# Substitutions in a helical minibinder against a Comamonadaceae acyl-CoA-binding protein

The surface this binder covers on the acyl-CoA-binding protein from Comamonadaceae has two main parts. One is a hydrophobic patch built around two phenylalanines, with a lysine at its edge. The other is a polar spot where a loop runs into a helix, presenting an aspartate, an asparagine and backbone groups.

Target sequence: MSDLNTAFEAAKEAALNMSERPDNQTLLKLYGLYKQGAHGDNNEPKPGFTDFVASAKWNAWNQCKGMAQDDAKQQYIDMIQELL

Starting binder, 93 residues: SNNPAAEVKKNVKAIRKEIKDLVKEGGKKDLRNLLTIRMQVLDALADVIKEIKKEKKKGKKTKKLKLLEKAHKLIEKLKKEVEKAIAKVAKRN

Backbone model:
Amino acid sequence: MSDLNTAFEAAKEAALNMSERPDNQTLLKLYGLYKQGAHGDNNEPKPGFTDFVASAKWNAWNQCKGMAQDDAKQQYIDMIQELL
Amino acid sequence: SNNPAAEVKKNVKAIRKEIKDLVKEGGKKDLRNLLTIRMQVLDALADVIKEIKKEKKKGKKTKKLKLLEKAHKLIEKLKKEVEKAIAKVAKRN
């Protein structure tokens, strides 16, 4: 638990320092996994249609619904490591 | 805000700039990003159409309906712009 949470936070910091920006689909998947790992299932109301990016982020998190937080943390870490 | 046309106009402006930058580079990654933008625009288009239908059921023309119809036109124009960009970049790859 403690080691996983430490690695999860380190992966978040590593993501800020990537030399190449991943494509937008990859960034949305990373966002969804991060939110699922940090907060669990998306129970937030869907944003209004006028903010396309907020809606896409909400959907990416919503696609992770049902995934255990520790599984999401591990997938996030793995995906960041693949992109470094 | 309560002005969906103004909010859409602001966000459309930002996406237009992104489309321009993606077309300038025009590689396979840029094409994937354009396809992602198209999906976001299509989702917004479906939602504004739903909101217009909901507002029309009130049986009168409202200020909100007028603003939603303006927002709808802005999103439709953006859809055409991203589809044109996709076609242009796809030909390069």
């Amino acid at each position: 638990m403690s080691d996983l949470n430490t690695a999860f936070e380190a992966a978040k910091e590593a993501a800020l320092n990537m030399s190449e920006r991943p494509d937008n689909q990859t960034l949305l998947k990373l966002y969804g996994l991060y939110k699922q790992g940090a907060h669990g299932d998306n129970n937030e109301p869907k944003p209004g249609f006028t903010d396309f990016v907020a809606s896409a982020k909400w959907n990416a998190w919503n696609q992770c619904k049902g995934m255990a937080q520790d599984d999401a943390k591990q997938q996030y870490i793995d995906m960041i490591q693949e992109l470094l | 805000s309560n002005n969906p046309a103004a909010e859409v106009k602001k966000n459309v402006k930002a996406i237009r700039k992104e489309i321009k930058d993606l077309v300038k580079e025009g590689g396979k990654k840029d094409l994937r990003n354009l396809l992602t933008i198209r999906m976001q625009v299509l989702d917004a288009l479906a939602d504004v159409i739903k909101e217009i239908k909901k507002e029309k059921k009130k049986g009168k023309k409202t200020k909100k309906l007028k603003l939603l119809e303006k927002a709808h036109k802005l999103i439709e124009k953006l859809k055409k712009e991203v589809e044109k960009a996709i076609a242009k970049v796809a030909k390069r790859n």

All structures and outcomes here are computed, with binding effects predicted from modelled interfaces rather than measured.

All three binder helices help surround target Phe49 and Phe52, while the first two also reach the polar spot around target Asp23 and Asn24. Each variant is built on and compared with the best design so far, called the template. Residues belong to the binder unless labelled as the target's.

## Phenylalanine in place of Val8, glutamine in place of Asn33

This pair is predicted to bind far more loosely than the template. In the first helix, Val8 rests against target Phe49 and Thr50. In the second, Asn33 lies against target Asp23 and Asn24 and hydrogen-bonds to the latter's backbone. The variant cannot be placed reliably, so its contacts are unknown, but either larger side chain could crowd its site.

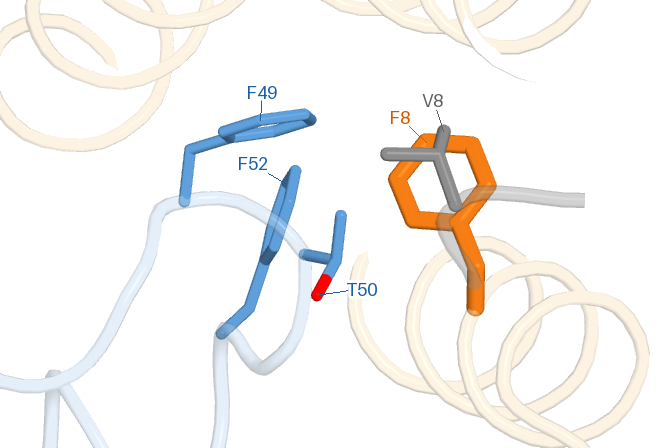
Phenylalanine (orange) in place of Val8 (gray), with target Phe49, Thr50 and Phe52 (blue). Only one of the repeated predictions is pictured each time, with dashes for its possible hydrogen bonds; only those that persist from model to model count as bonds in the text.

## Leucine in place of Glu18, asparagine in place of Asp43

Together, these substitutions in the binding region strongly disfavor predicted binding. Glu18, in the first helix, hydrogen-bonds to target Asn24, whereas Asp43, in the second, only grazes target Asn59. No dependable complex emerges. Leucine's side chain cannot hydrogen-bond, which makes it a plausible cause, though the two effects are not separated.

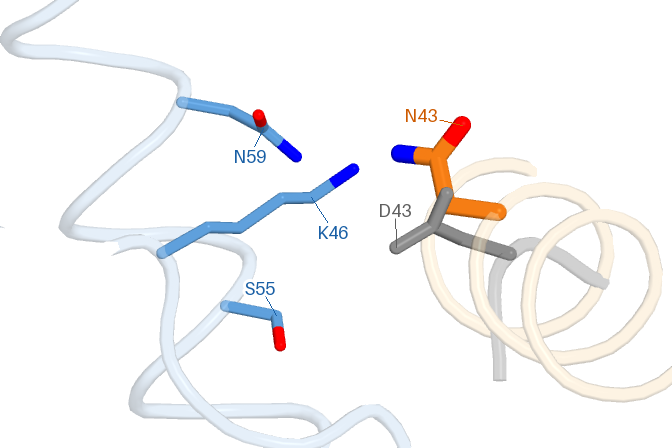
Asparagine in place of Asp43, with target Lys46, Ser55 and Asn59.

## Arginine in place of Asn11, aspartate in place of Leu78

The binder with Arg11 and Asp78 is expected to bind far less avidly than the template. Asn11, in the first helix, hydrogen-bonds to the backbone of target Thr50, and Leu78, in the third, touches target Phe52. The new arrangement is uncertain. Arginine may be too long for that bond, and aspartate would be costly to strip of water beside an aromatic ring.

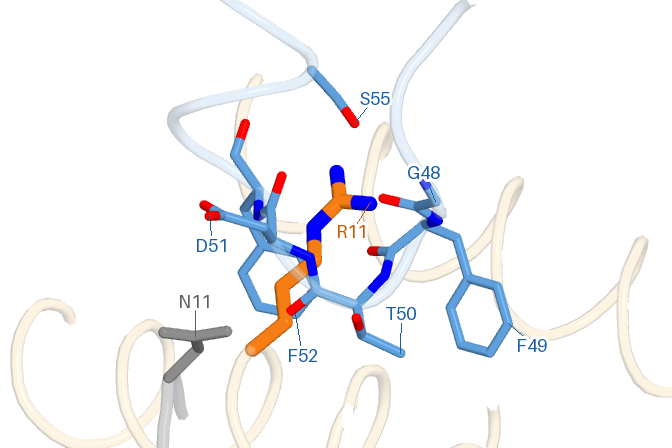
Arginine in place of Asn11, overlaid on the template's pose, with target residues including Thr50 and Phe52.

## Aspartate in place of Asn33, tryptophan in place of Asp47

Adding Asp33 and Trp47 is predicted to make binding much weaker. Asp47, in the second helix, forms a salt bridge with target Lys46 and contacts target Phe49. With no trustworthy pose, two explanations remain open: tryptophan may be too bulky there, or Asp33 may be repelled by target Asp23 while also losing asparagine's hydrogen-bond donor.

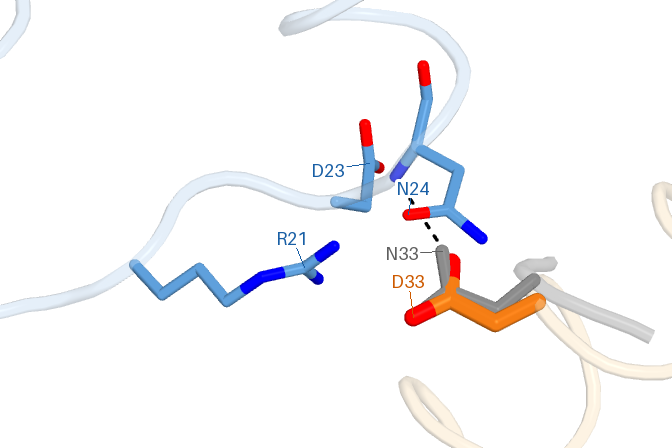
Aspartate in place of Asn33, with target Arg21, Asp23 and Asn24.

## Tyrosine in place of Asn33, methionine in place of Glu51

The prediction flags this variant as far looser than the template. Glu51, in the second helix, leans on target Phe49, a contact methionine could in principle supply. A tyrosine ring seems harder to fit where Asn33 meets the backbone of target Asn24, but the model offers no settled interface to confirm this.

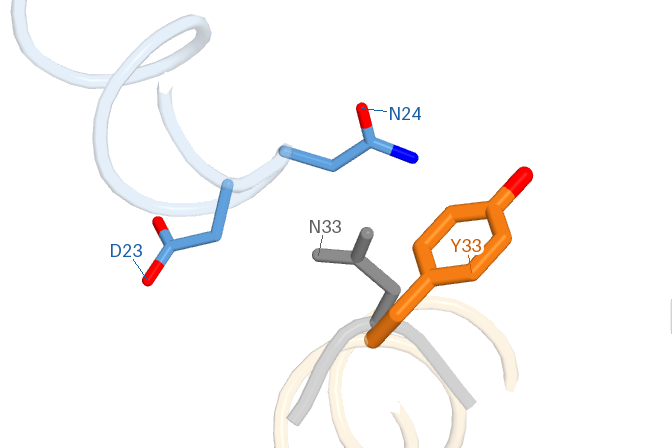
Tyrosine in place of Asn33, with target Asp23 and Asn24.

## Isoleucine in place of Gln40, aspartate in place of Glu83

Ile40 and Asp83 together favor predicted binding, and this variant becomes the template. Gln40, in the second helix, contacts target Ala56. Isoleucine keeps that contact and adds target Phe52, which Asn11 now touches too. Position 83, in the third helix, has no consistent target contact with either side chain. Better nonpolar packing around the ring is therefore the likely explanation, although Ile40 is not tested alone.

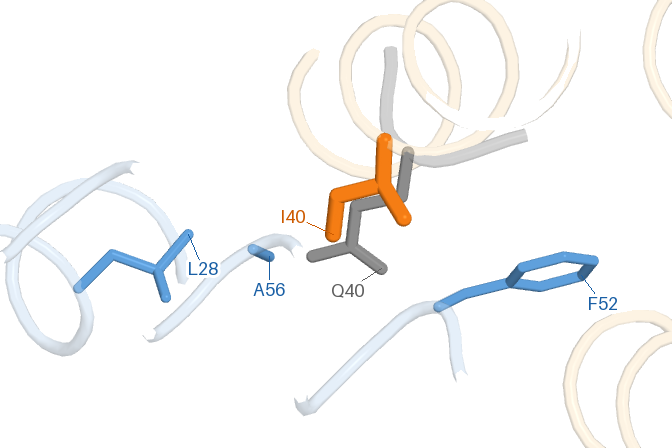
Isoleucine in place of Gln40, with target Leu28, Phe52 and Ala56.

## Glycine in place of Pro4, aspartate in place of Glu18

With Gly4 and Asp18, the binder is expected to bind much less avidly than the new template. Pro4 only brushes target Phe49 and Thr50, while Glu18 hydrogen-bonds to target Asn24. The variant's placement is unresolved. Aspartate keeps the charge but may fall short of its partner, and glycine may loosen the start of the first helix.

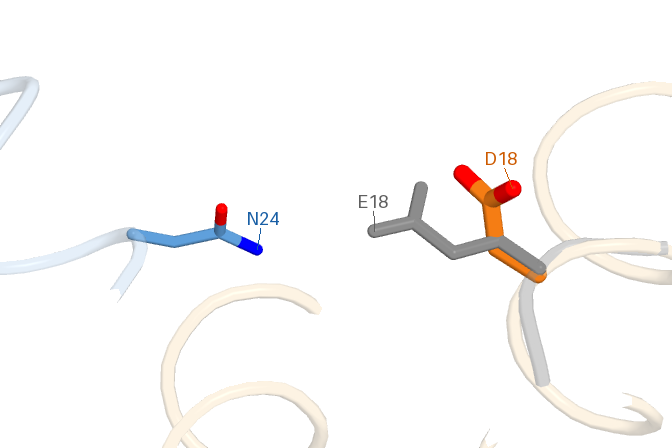
Aspartate in place of Glu18, overlaid on the template's pose, with target Asn24.

## Aspartate in place of Glu7, alanine in place of Asp47

Adding Asp7 and Ala47 leaves predicted binding about the same, so the template stays. In the first helix, Asp7 touches target Thr50 as glutamate does. Ala47 still contacts target Phe49 but gives up the salt bridge to target Lys46. Asp43, which also pairs with that lysine in the current template, loses its bridge, and Val8 loses contact with target Phe49. These salt bridges apparently contribute little, perhaps because water competes for the charges.

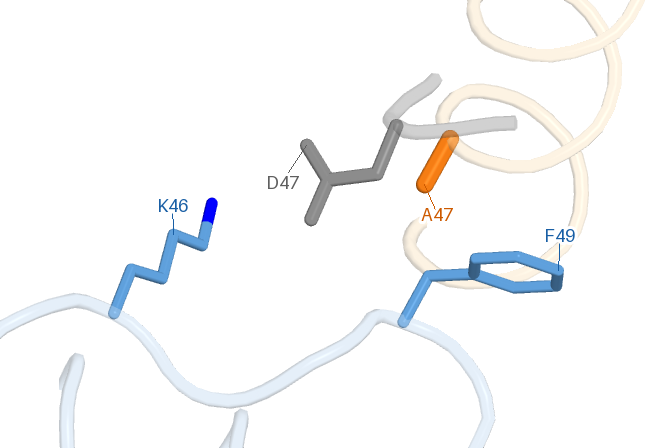
Alanine in place of Asp47, with target Lys46 and Phe49.

## Asparagine in place of Glu7, tyrosine in place of Thr36

This combination is computed to bind far more loosely than the template. Glu7 touches target Thr50, and Thr36, in the second helix, sits against target Asn24. No reliable new contacts are available. Since position 7 accepts a shorter residue in the previous variant, crowding by tyrosine is the more natural suspect.

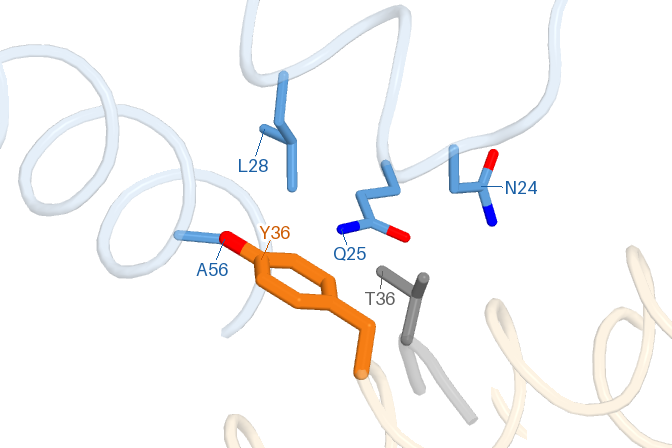
Tyrosine in place of Thr36, with target Asn24, Gln25, Leu28 and Ala56.

## Glutamate in place of Asp43, lysine in place of Ile75

These two interface substitutions heavily disfavor modelled binding. Asp43 pairs with target Lys46 and hydrogen-bonds to target Asn59, while Ile75, in the third helix, contacts both target phenylalanines. The variant finds no convincing pose. Lysine would bring a charge into the hydrophobic center, which seems more disruptive than lengthening an acid, though both may contribute.

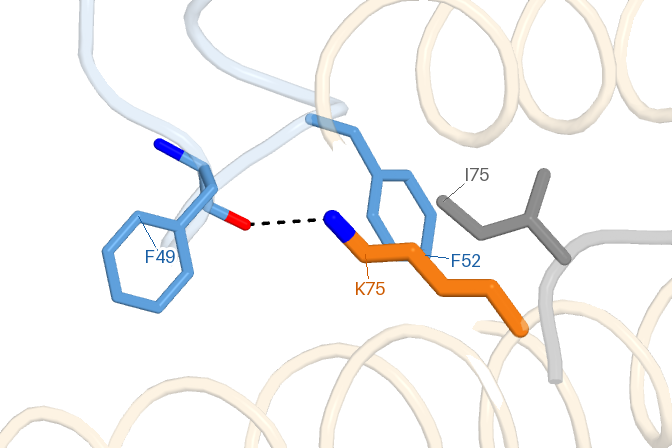
Lysine in place of Ile75, with target Phe49 and Phe52.

## Leucine in place of Thr36, tyrosine in place of Ile40

The binder carrying Leu36 and Tyr40 is predicted to bind far less avidly than the template. Thr36 meets target Asn24, and Ile40, one helical turn away, meets target Phe52 and Ala56. Enlarging both may push the second helix off the target, although the resulting complex is too uncertain to show it.

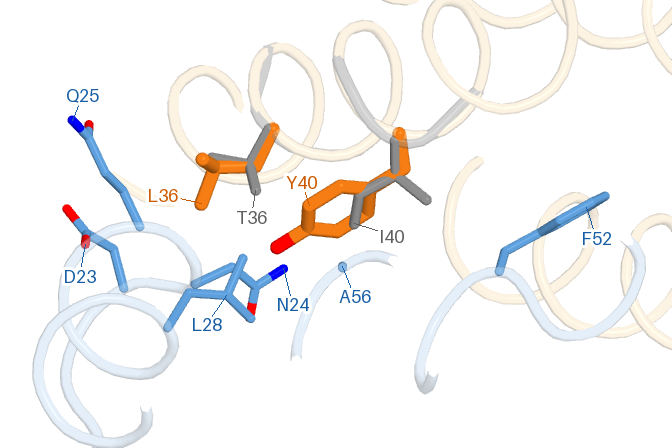
Tyrosine in place of Ile40 and leucine in place of Thr36, overlaid on the template's pose, with target residues including Asn24, Phe52 and Ala56.

## Lysine in place of Asn33, aspartate in place of Ala44

Adding Lys33 and Asp44 is expected to weaken binding greatly. Ala44, in the second helix, sets its methyl group against target Phe52, where aspartate would add both bulk and charge. Lysine might attract target Asp23, yet may not reproduce the bond from Asn33 to the target backbone. Neither idea can be checked without a credible pose.

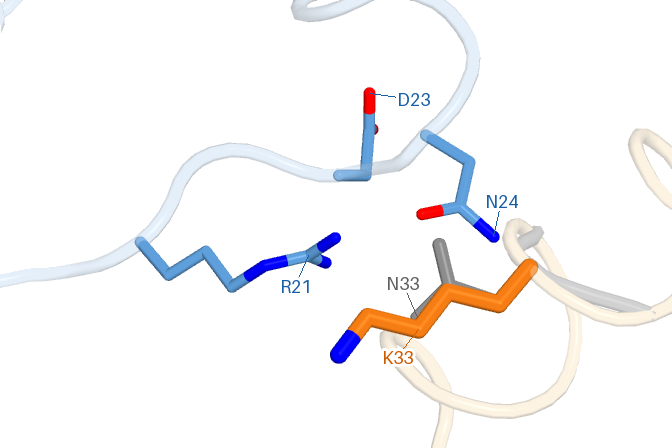
Lysine in place of Asn33, overlaid on the template's pose, with target Arg21, Asp23 and Asn24.

## Methionine in place of Ile40, asparagine in place of Asp43

In predicted binding, this pair is probably indistinguishable from the template, and it is not carried forward. Met40 retains the contacts with target Phe52 and Ala56, although Asn11 no longer touches that ring. Asn43 loses the salt bridge to target Lys46 and only skims target Asn59. This again suggests a dispensable bridge, and points toward Leu18 as the problem in the earlier variant containing Asn43.

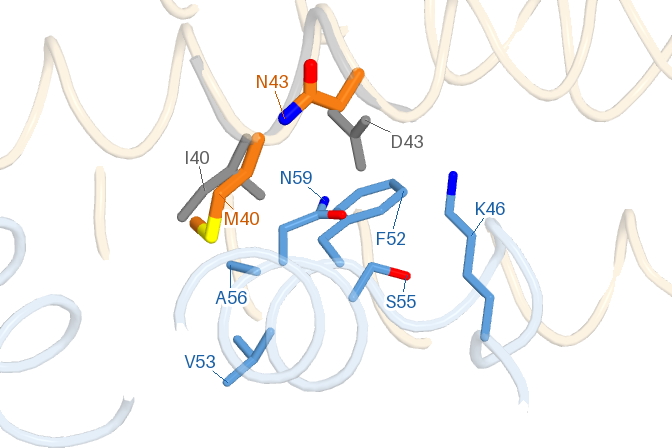
Methionine in place of Ile40 and asparagine in place of Asp43, with target residues including Lys46, Phe52, Ala56 and Asn59.

## Glutamine in place of Asn11, alanine in place of Ile37

Gln11 and Ala37 together strongly favor predicted binding, and both enter the template. Asn11 hydrogen-bonds to the backbone of target Thr50. Glutamine, one methylene longer, bonds to the backbone of target Phe52 instead and still packs against that residue, while Val12 loses its contact with it.

The extra reach may allow a better hydrogen bond. Position 37, in the second helix, makes no lasting target contact before or after, but alanine could alter how the helices settle, so the gain belongs to the pair.

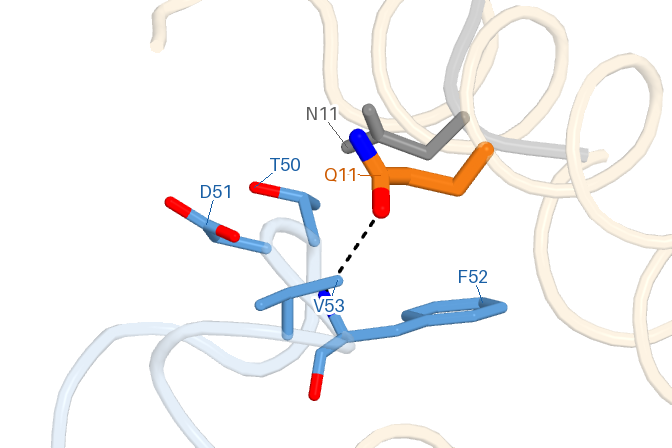
Glutamine in place of Asn11, with target Thr50, Asp51, Phe52 and Val53.

## Glutamate in place of Asn33, leucine in place of Ala44

With Glu33 and Leu44, the binder is expected to bind much less avidly than the updated template. Its position on the target is poorly defined. Glutamate would put a negative charge where Asn33 touches target Asp23. Leucine suits target Phe52 chemically, but may not fit the space that alanine occupies.

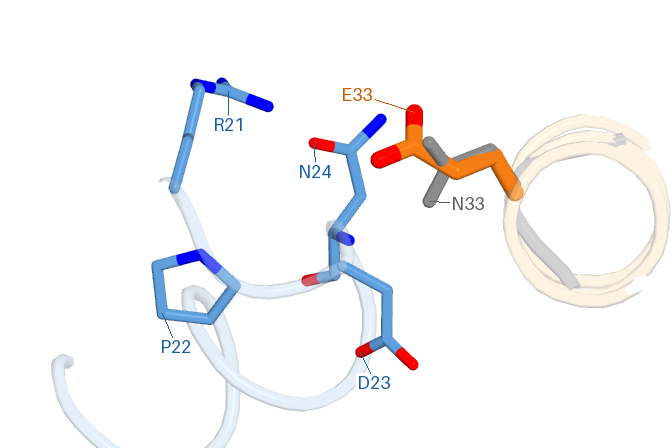
Glutamate in place of Asn33, overlaid on the template's pose, with target Arg21 through Asn24.

## Glutamine in place of Val8, histidine in place of Asn33

Introducing Gln8 and His33 makes computed binding far weaker. Val8 now contacts target Phe49, Thr50 and Phe52, so glutamine would bring a polar amide into largely nonpolar surroundings. Histidine can hydrogen-bond, but perhaps not with the geometry the backbone of target Asn24 requires. Both are inferences, as no clear binding mode appears.

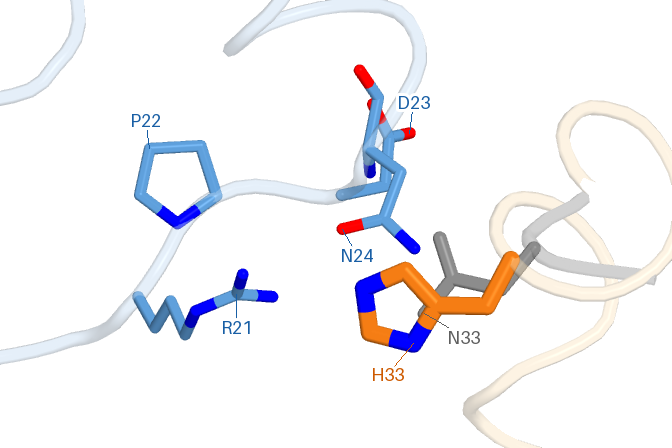
Histidine in place of Asn33, overlaid on the template's pose, with target Arg21 through Asn24.

## Threonine in place of Gln11, isoleucine in place of Leu68

This variant is predicted to bind more loosely than the template. Thr11 still touches target Phe52, but its hydrogen bond goes to the backbone of target Thr50, as with asparagine. In the third helix, Leu68 rests on target Phe49, which Ile68 hardly reaches. Either the shifted bond or the thinner packing could explain the decline.

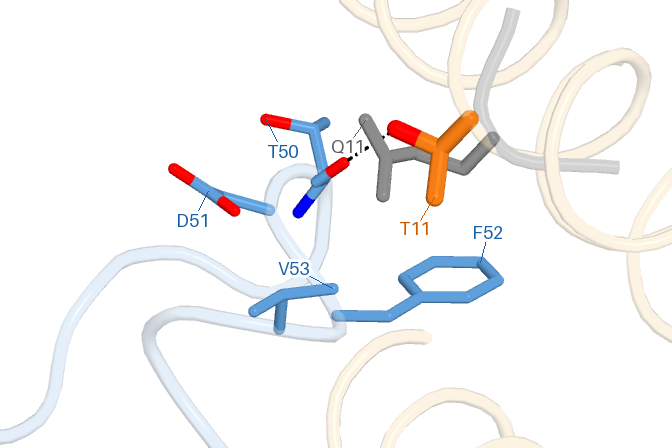
Threonine in place of Gln11, with target Thr50, Asp51, Phe52 and Val53.

## Tyrosine in place of Gln11, phenylalanine in place of Ala44

Placing these two rings in the binding region strongly disfavors predicted binding. Gln11 and Ala44 both contact target Phe52, and the variant yields no reliable complex. The added rings may overfill the space around that residue, and tyrosine is unlikely to preserve glutamine's bond to its backbone.

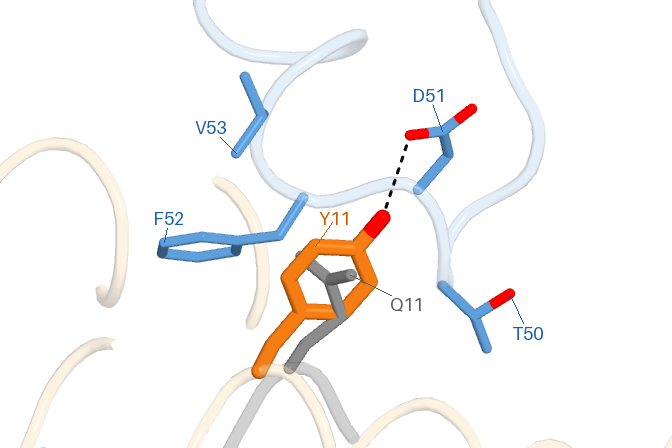
Tyrosine in place of Gln11, with target Thr50, Asp51, Phe52 and Val53.

## The design with Gln11, Ala37, Ile40 and Asp83

The best design overall has glutamine in place of Asn11, alanine in place of Ile37, isoleucine in place of Gln40 and aspartate in place of Glu83. Its interface is modelled with confidence, and its predicted binding is far better than that of the starting binder.

Final sequence: SNNPAAEVKKQVKAIRKEIKDLVKEGGKKDLRNLLTARMIVLDALADVIKEIKKEKKKGKKTKKLKLLEKAHKLIEKLKKEVDKAIAKVAKRN

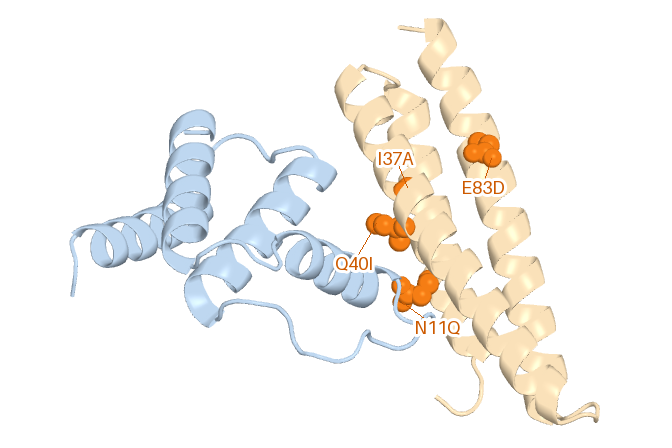
The final complex, with the target pale blue, the binder pale orange and the substituted side chains as orange spheres.

## What this target wants from a binder

The predictions favor a close-fitting aliphatic surround for target Phe49 and Phe52, supplied by Val8, Ile15, Ile40, Ala44, Val48, Leu68, Ala71 and Ile75. Isoleucine or methionine appears suitable at position 40, and position 44 seems best kept small. At position 11, the favored design uses glutamine to reach the backbone of target Phe52.

Around target Asp23 and Asn24, the predictions favor keeping the hydrogen bonds from Glu18 and Asn33 and the compact Thr36. Every variant replacing Asn33 fares far worse, although each carries a second substitution. Lys29 bonds to the backbone of target Arg21 and Arg32 pairs with target Asp23, but their importance is untested. The salt bridges to target Lys46 look more negotiable.

Because the substitutions come in pairs, the warnings are inferences too: the predictions argue against charged or polar replacements for the aliphatic residues around the two target rings, aromatic bulk at positions 8, 11, 36, 40 and 44, and side chains that cannot keep the hydrogen bonds to target Asn24.